User: A phenylalanine sits in a loop between two strands of my target, a bacterial TNase-like domain-containing protein. What does a nanobody need to bind there?

The target sequence: MYEYNCKIDRVVDGDTVDVDIDLGFGIWMHKERVRLLGIDTPESRTRDLEEKKFGLLSKQYVKDHYPIGSTAMLRTHKDKTGKFGRILGELIWENTTINKKMVDEYYAVLYNGQSKDAITSQHLENRKRLFEAGKI

The starting nanobody: QVQLVESGGGLVQAGGSLRLSCGASGTTRIFFAMGWYRQASGKQRELVASILKGGTTNYADSVKGRFTISRDNAKNTVYLQMNSLKPEDTAVYYCKAALRTSSGFLFYWGQGTQVTVSS

The two are predicted to dock like this:
């Protein structure tokens, strides 16, 4: 398991951030795209206006925890299912990860290759939970 | 199974010189980066010098002009020439190397070699 100090460059979507990674050696990798491991968030760039509202909510949740220019600990993982040329990772938050917090708080669903039907169902349940909690 | 093995450490009088070597085994791939860190007793580990695959070097301000890093890509070996040594250079010196992968970087550390500079 690989851990790096990083600096938040921007939040692209609820499950995707761009970071600068401190590699050591006096070297930084700039503008590296990180996919948050093991989760799926609603799309914030879609013409489905209902999904977009929840996608923007998940995106804002990440921005609230990781403002642009803030530092974070990034834990990276070997890519068995991710797209070529991107990093799969977790952002450490206190004694947990933003990945886990988002699932627990209904901003994301667990996603490790399970059925699309199961993912869709959980996304719809999360919408209900967020609405009932007054988050939207 | 990648291993980094340091050599060349020891005891030396102030003003003297040492040359550290760090050889890699367990891979035929050329490291993206290699370098030296040091840790004095009671202090945090700090970068001393680094060198990229393409030859670009970086040095801590405290060693500029006294230390020279070089590498031999064919042997997967990095060297640190340490001249004009001072007692404050006393530390355990660690070799570090990075391999680039599709998902990030793999980092490897050597076991460390003691450098002691007597006044």
């Amino acid at each position: 398991m690989y851990e790096y100090n990083c600096k938040i460059d921007r939040v692209v979507d609820g499950d995707t951030v761009d970071v600068d990674i401190d590699l050591g050696f006096g070297i930084w990798m700039h503008k590296e795209r990180v996919r948050l491991l093991g989760i799926d968030t609603p799309e914030s760039r879609t013409r489905d206006l209902e999904e977009k509202k929840f996608g923007l909510l998940s995106k804002q949740y990440v921005k609230d925890h990781y403002p642009i220019g803030s530092t974070a600990m990034l834990r990276t993982h070997k890519d068995k299912t991710g797209k070529f040329g991107r990093i799969l990772g977790e952002l450490i938050w206190e004694n947990t990860t933003i990945n886990k917090k988002m699932v627990d708080e209904y901003y994301a669903v667990l996603y490790n290759g399970q059925s699309k039907d199961a993912i869709t169902s959980q996304h719809l349940e999360n919408r209900k939970r967020l609405f009932e909690a007054g988050k939207i | 199974q990648v291993q980094l093995v340091e050599s060349g450490g020891g005891l030396v009088q102030a003003g003297g010189s040492l040359r550290l070597s760090c050889g890699a085994s367990g891979t035929t791939r050329i490291f993206f980066a290699m370098g030296w860190y040091r840790q004095a007793s009671g202090k945090q580990r700090e970068l001393v010098a680094s060198i990229l695959k393409g030859g670009t070097t970086n040095y801590a301000d405290s060693v500029k002009g006294r230390f020279t890093i070089s590498r031999d890509n064919a042997k997967n070996t990095v060297y640190l020439q340490m001249n004009s040594l001072k007692p404050e250079d006393t530390a355990v010196y660690y070799c570090k190397a990075a391999l680039r992968t599709s998902s990030g970087f793999l980092f490897y550390w050597g076991q460390g070699t003691q450098v002691t500079v007597s006044s």

Reply: We can compare substitutions round by round against the running best, numbering each chain sequentially rather than by an antibody scheme. All structures and binding effects here are computed, and none is measured. The starting nanobody has no reliable predicted pose.

User: Then it has no known contacts to lose. What does S50A/K96R do, in CDR2 and CDR3?

Reply: The modelled interaction stays about the same. Removing a hydroxyl and exchanging one positive side chain for another leaves the pose uncertain, so the start remains the running best.

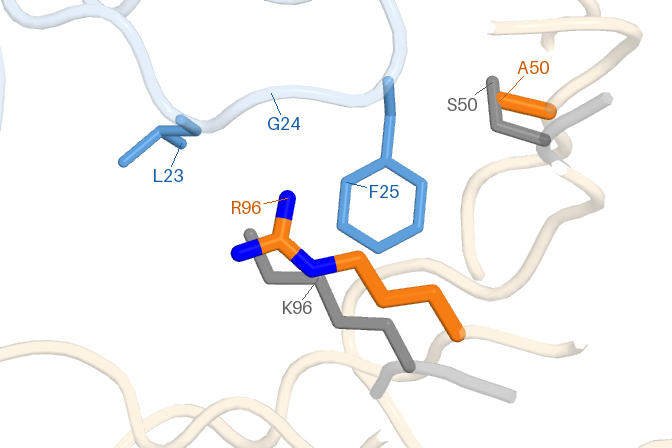
S50A/K96R near target Leu23, Gly24 and Phe25, with old side chains gray, new ones orange and target residues blue. Throughout, dashed lines are the polar contacts of just the one model drawn; the text follows the consensus of the predictions, so the two can differ.

User: And F105L, at a CDR3 position that also has no established contacts?

Reply: Again there is little change in the modelled interaction, and the substitution is dropped. With neither version placed reliably, this says little about what the position prefers.

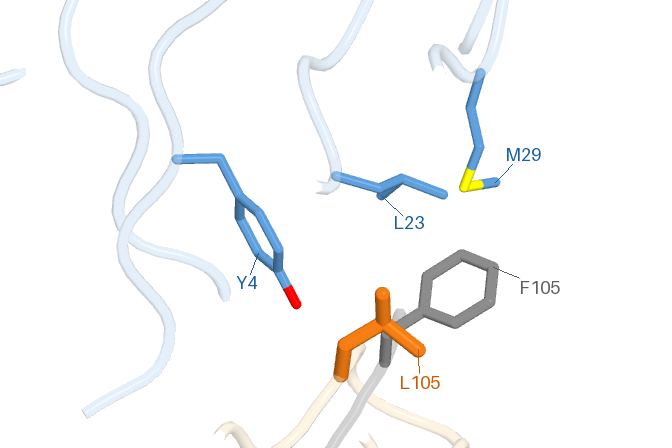
F105L with target Tyr4, Leu23 and Met29.

User: Binder Phe107, in CDR3, has no defined partner either. What about F107Y?

Reply: The modelled interaction gets much stronger, making this the running best. A pose emerges in which Tyr107 lies against target Tyr4, Leu23 and Phe25 and hydrogen-bonds to the Leu23 backbone. The ring suits that hydrophobic patch, and the added hydroxyl probably fixes its position.

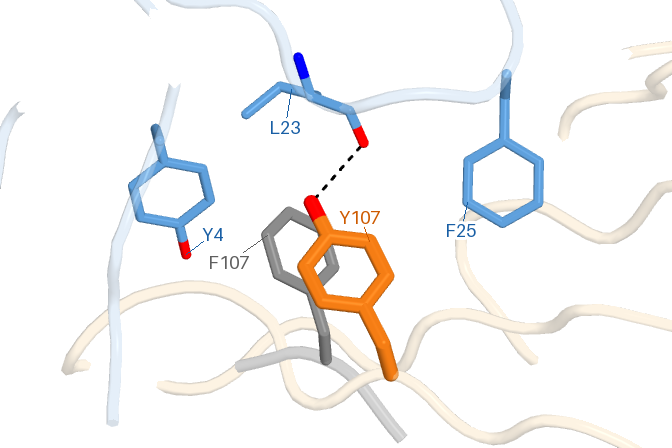
F107Y with target Tyr4, Leu23 and Phe25.

User: Binder Met34 in CDR1 grazes target Phe25, and binder Lys96 rests against it. How does M34N/K96Y fare?

Reply: It makes the modelled interaction much weaker and is discarded. The pose becomes unreliable. Methionine here usually points into the nanobody core, where asparagine fits poorly, and tyrosine might crowd target Phe25, but either could be responsible.

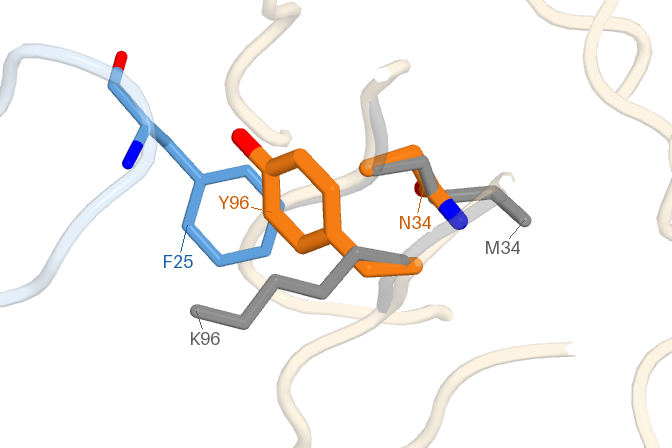
M34N/K96Y laid onto the earlier pose, with target Phe25.

User: In CDR3, Leu106 touches target Tyr2, while Tyr107 has its ring contacts and backbone bond. What happens with L106Y/Y107F?

Reply: The modelled interaction weakens sharply, so neither is kept. Tyr106 still meets target Tyr2, and Phe107 still meets target Tyr4 and Phe25, but its packing and hydrogen bond with Leu23 vanish. Binder Phe105 picks up target Met29, while binder Ser103 loses Tyr2. Given the earlier gain from F107Y, the missing hydroxyl is the likely cause, though L106Y may contribute.

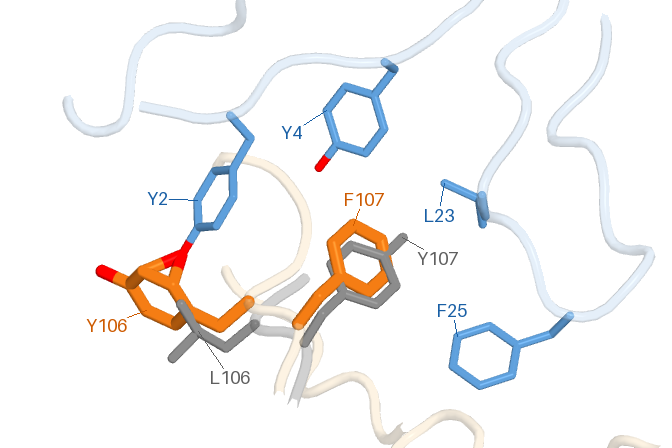
L106Y/Y107F with target Tyr2, Tyr4, Leu23 and Phe25.

User: Gly35 in CDR1 only brushes target Phe25. What does G35S do?

Reply: The result is a far weaker modelled interaction, and glycine stays. No dependable pose remains. Perhaps the absence of a side chain leaves room that the target's ring needs.

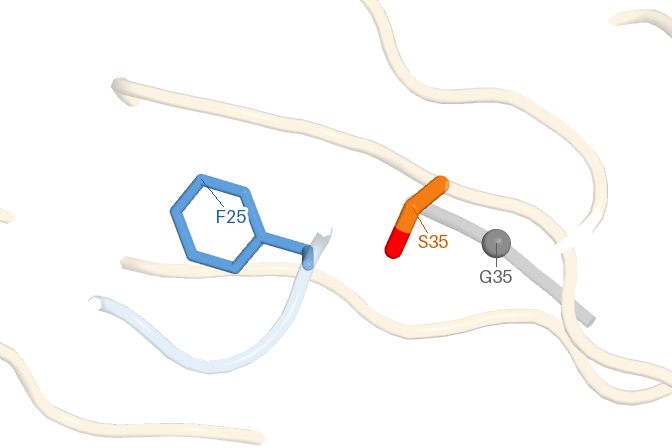
G35S with target Phe25.

User: Next is N58F/K96G. Asn58 in CDR2 skims target Phe25 and Gly26, and Lys96 lies along Phe25.

Reply: The modelled interaction gets much weaker, and the pair is set aside. The nanobody loses its defined placement. Glycine removes the lysine's carbon chain, which can cushion an aromatic ring, though the bulky new Phe58 could also be at fault.

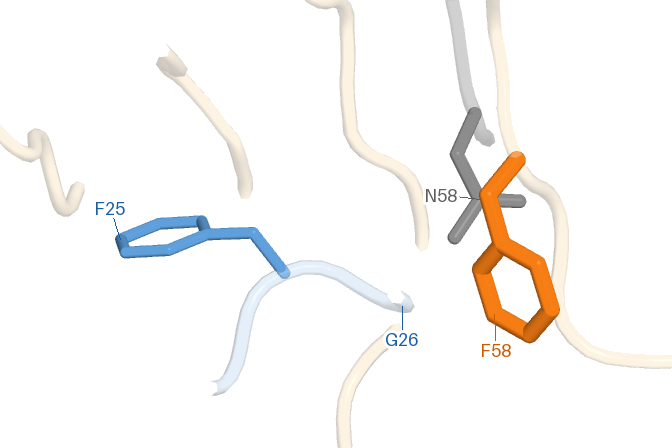
N58F with target Phe25 and Gly26.

User: What about S102N/S103G in CDR3? Ser102 has no consistent partner, and Ser103 touches target Tyr2 and Lys78.

Reply: This pair strengthens the modelled interaction and joins F107Y in the running best. Asn102 now leans on target Lys78, the Gly103 backbone hydrogen-bonds to target Thr76, and binder Phe105 gains contact with target Tyr4. Glycine may let the loop turn more closely while asparagine adds reach, but their effects can't be separated.

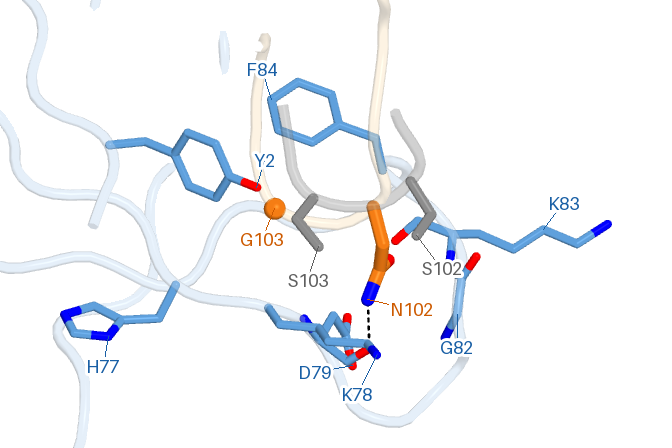
S102N/S103G with target residues including Tyr2, His77, Lys78 and Asp79.

User: Binder Phe105 now sits on target Tyr4 and Leu23, and its backbone hydrogen-bonds to Tyr4. How does F105N compare?

Reply: It leaves the modelled interaction much weaker and isn't carried forward. Asn105 keeps the backbone bond but loses the packing, which suggests that a small polar side chain cannot cover this hydrophobic surface.

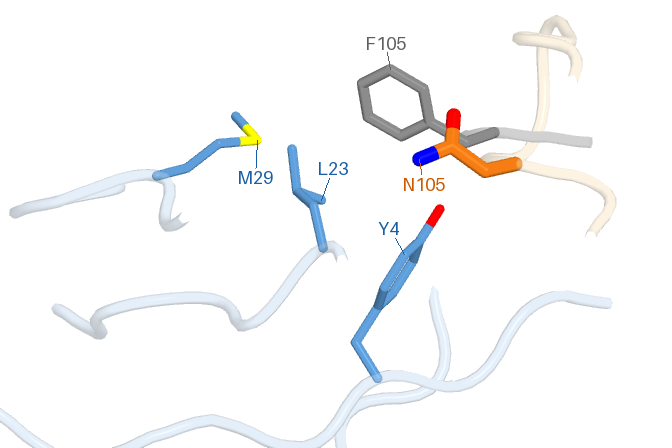
F105N with target Tyr4, Leu23 and Met29.

User: And N102L/Y107N? Binder Asn102 contacts target Lys78, and Tyr107 spans target Tyr4, Leu23 and Phe25.

Reply: The modelled interaction becomes far weaker, so the running best stands. The pose is no longer trustworthy. Asparagine probably can replace neither tyrosine's ring nor its reach to the target's Leu23 backbone, though N102L has no separate test.

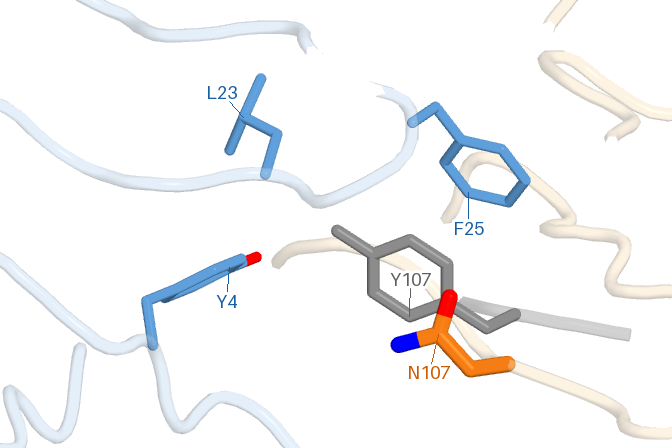
Y107N with target Tyr4, Leu23 and Phe25.

User: What does F105R do, replacing the ring that covers target Tyr4 and Leu23?

Reply: Much weaker is the prediction for this interaction, and Phe105 stays. With arginine there is no settled pose. Alongside the asparagine result, this suggests that the patch needs a nonpolar partner, and that length alone won't do.

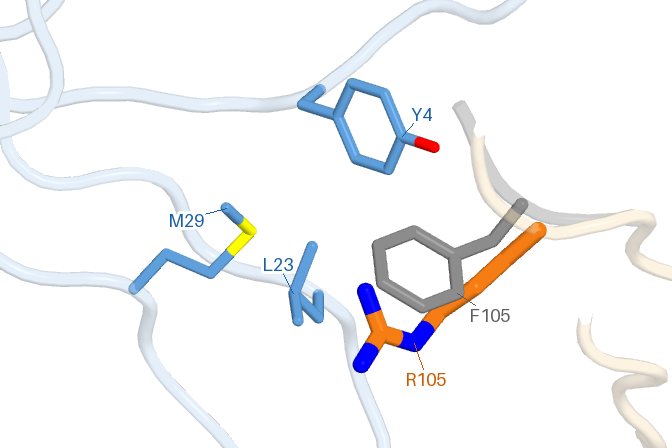
F105R with target Tyr4, Leu23 and Met29.

User: Leu52 in CDR2 rests on target Ile27. What comes of L52E?

Reply: The modelled interaction gets stronger, and the running best takes on Glu52. It still touches target Ile27, and binder Phe32 now does too. Glutamate might keep its carbons against the isoleucine while its charge faces water, but the contacts don't fully explain the gain.

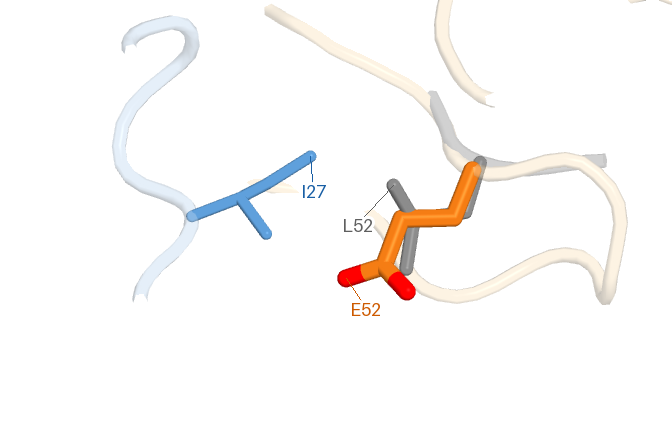
L52E with target Ile27.

User: That Phe32, in CDR1, touches both target Leu23 and Ile27. What about F32D?

Reply: The modelled interaction weakens greatly, and the substitution is rejected. Asp32 meets target Met29 instead, and the pose shifts: binder Ala33 and Ser50 reach target Ile27, binder Tyr37 presses on Phe25, and binder Thr101 loses its hydrogen bond to Tyr2. A short, charged side chain is presumably a poor partner for leucine and isoleucine.

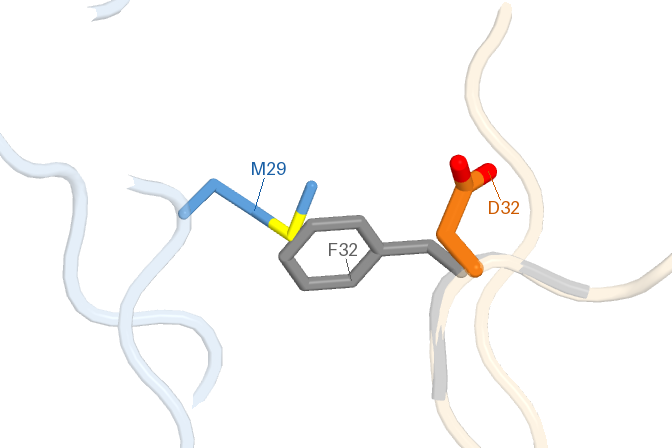
F32D with target Met29, the old binder laid onto the new pose.

User: In CDR3, Ala98 touches target Phe25, and the Gly103 backbone bonds to target Thr76. How does A98D/G103T do?

Reply: Together they make the modelled interaction much weaker, and both are dropped. No convincing pose survives. Aspartate would put a charge beside the target's ring, and branched threonine could distort the CDR3 turn, so either might explain it.

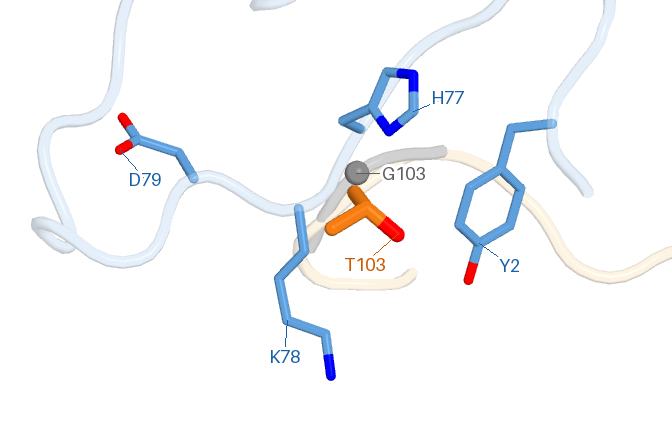
G103T laid onto the earlier pose, with target Tyr2, His77, Lys78 and Asp79.

User: What about G35L, at the glycine that lightly touches target Phe25?

Reply: The modelled interaction is far weaker, so Gly35 remains. The placement becomes uncertain. Since small polar serine and larger hydrophobic leucine both do badly, the likely requirement is empty space.

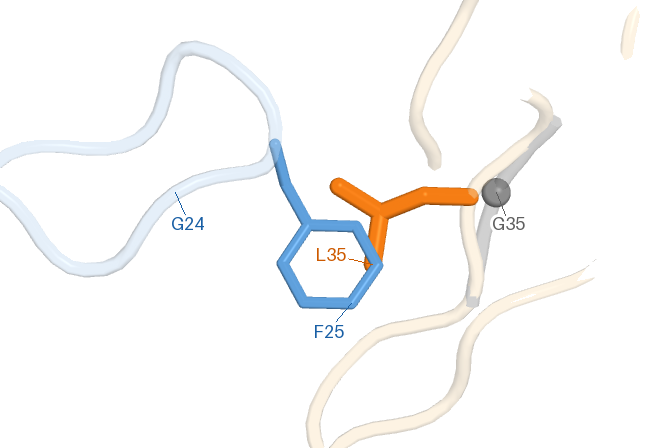
G35L laid onto the earlier pose, with target Gly24 and Phe25.

User: In the running best, Asn102 touches target Lys78 and also hydrogen-bonds to the Asp79 backbone, while Tyr107 still holds target Tyr4, Leu23 and Phe25. What does N102S/Y107S do?

Reply: It greatly weakens the modelled interaction and is not kept. The pose can't be defined. Serine has a hydroxyl, but probably lacks the reach and surface of Tyr107. The return to serine at binder position 102 may add to the loss.

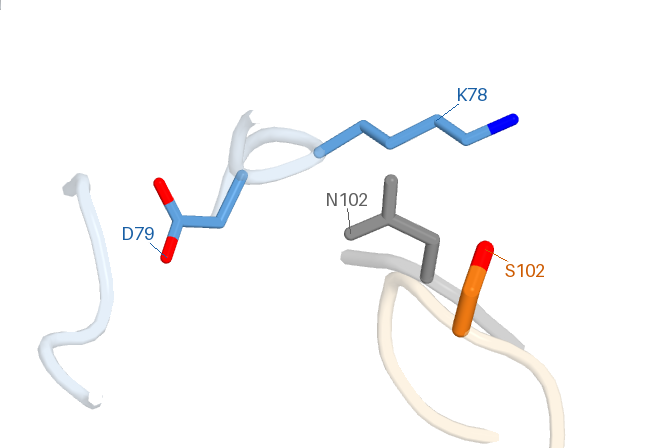
N102S with target Lys78 and Asp79.

User: And M34E/L106G? Binder Met34 is in slight contact with target Phe25, and Leu106 lies on target Tyr2.

Reply: The modelled interaction gets much weaker, leaving the running best unchanged. Glu34 still grazes target Phe25, but Gly106 has no stable contact. Binder Tyr37 gains packing against target Phe25, and binder Asn102 against Asp79. Uncovering target Tyr2 and putting a charge toward the nanobody core are both plausible costs.

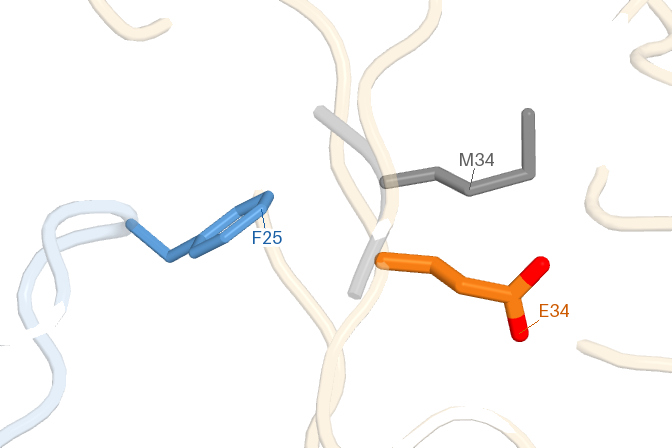
M34E with target Phe25.

User: Which design comes out best overall?

Reply: The one carrying L52E/S102N/S103G/F107Y. Its modelled interaction is far stronger than the start's, although the predicted interface is only moderately confident.

Its sequence: QVQLVESGGGLVQAGGSLRLSCGASGTTRIFFAMGWYRQASGKQRELVASIEKGGTTNYADSVKGRFTISRDNAKNTVYLQMNSLKPEDTAVYYCKAALRTNGGFLYYWGQGTQVTVSS

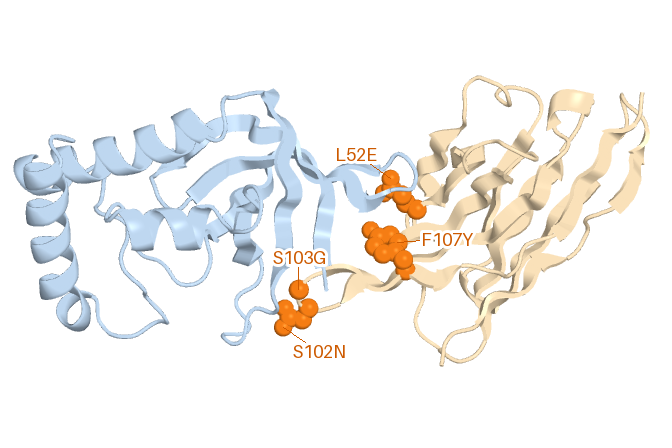
The whole final complex, with the target pale blue, the binder pale orange and side chains that differ from the start as orange spheres.

User: So what does this target want from a binder?

Reply: The predictions favor a snug pocket for target Phe25, lined by binder Ala33, Leu47, Ser50, Lys96, Ala98 and Tyr107. Binder Tyr37 and Ser50 hydrogen-bond to that phenylalanine's backbone, and Gly35 appears to leave it room.

Beside the pocket, they favor rings on the target's hydrophobic strands. Binder Tyr107 has the clearest support, covering Tyr4 and Leu23 and bonding to the Leu23 backbone. Binder Phe105 also covers Tyr4 and Leu23, and Phe32 covers Leu23 and Ile27. Glutamate is preferred to leucine at binder position 52, next to target Ile27.

Along CDR3, the favored design has Thr101 and Leu106 on target Tyr2, Asn102 at target Lys78 and Asp79, and Gly103 at target Thr76. The predictions argue against adding a side chain at binder position 35, putting polar or charged residues at 32 or 105, or giving up the tyrosine at 107. Changes at binder positions 34, 58, 96, 98 and 106 also look risky, although that evidence comes only from paired substitutions.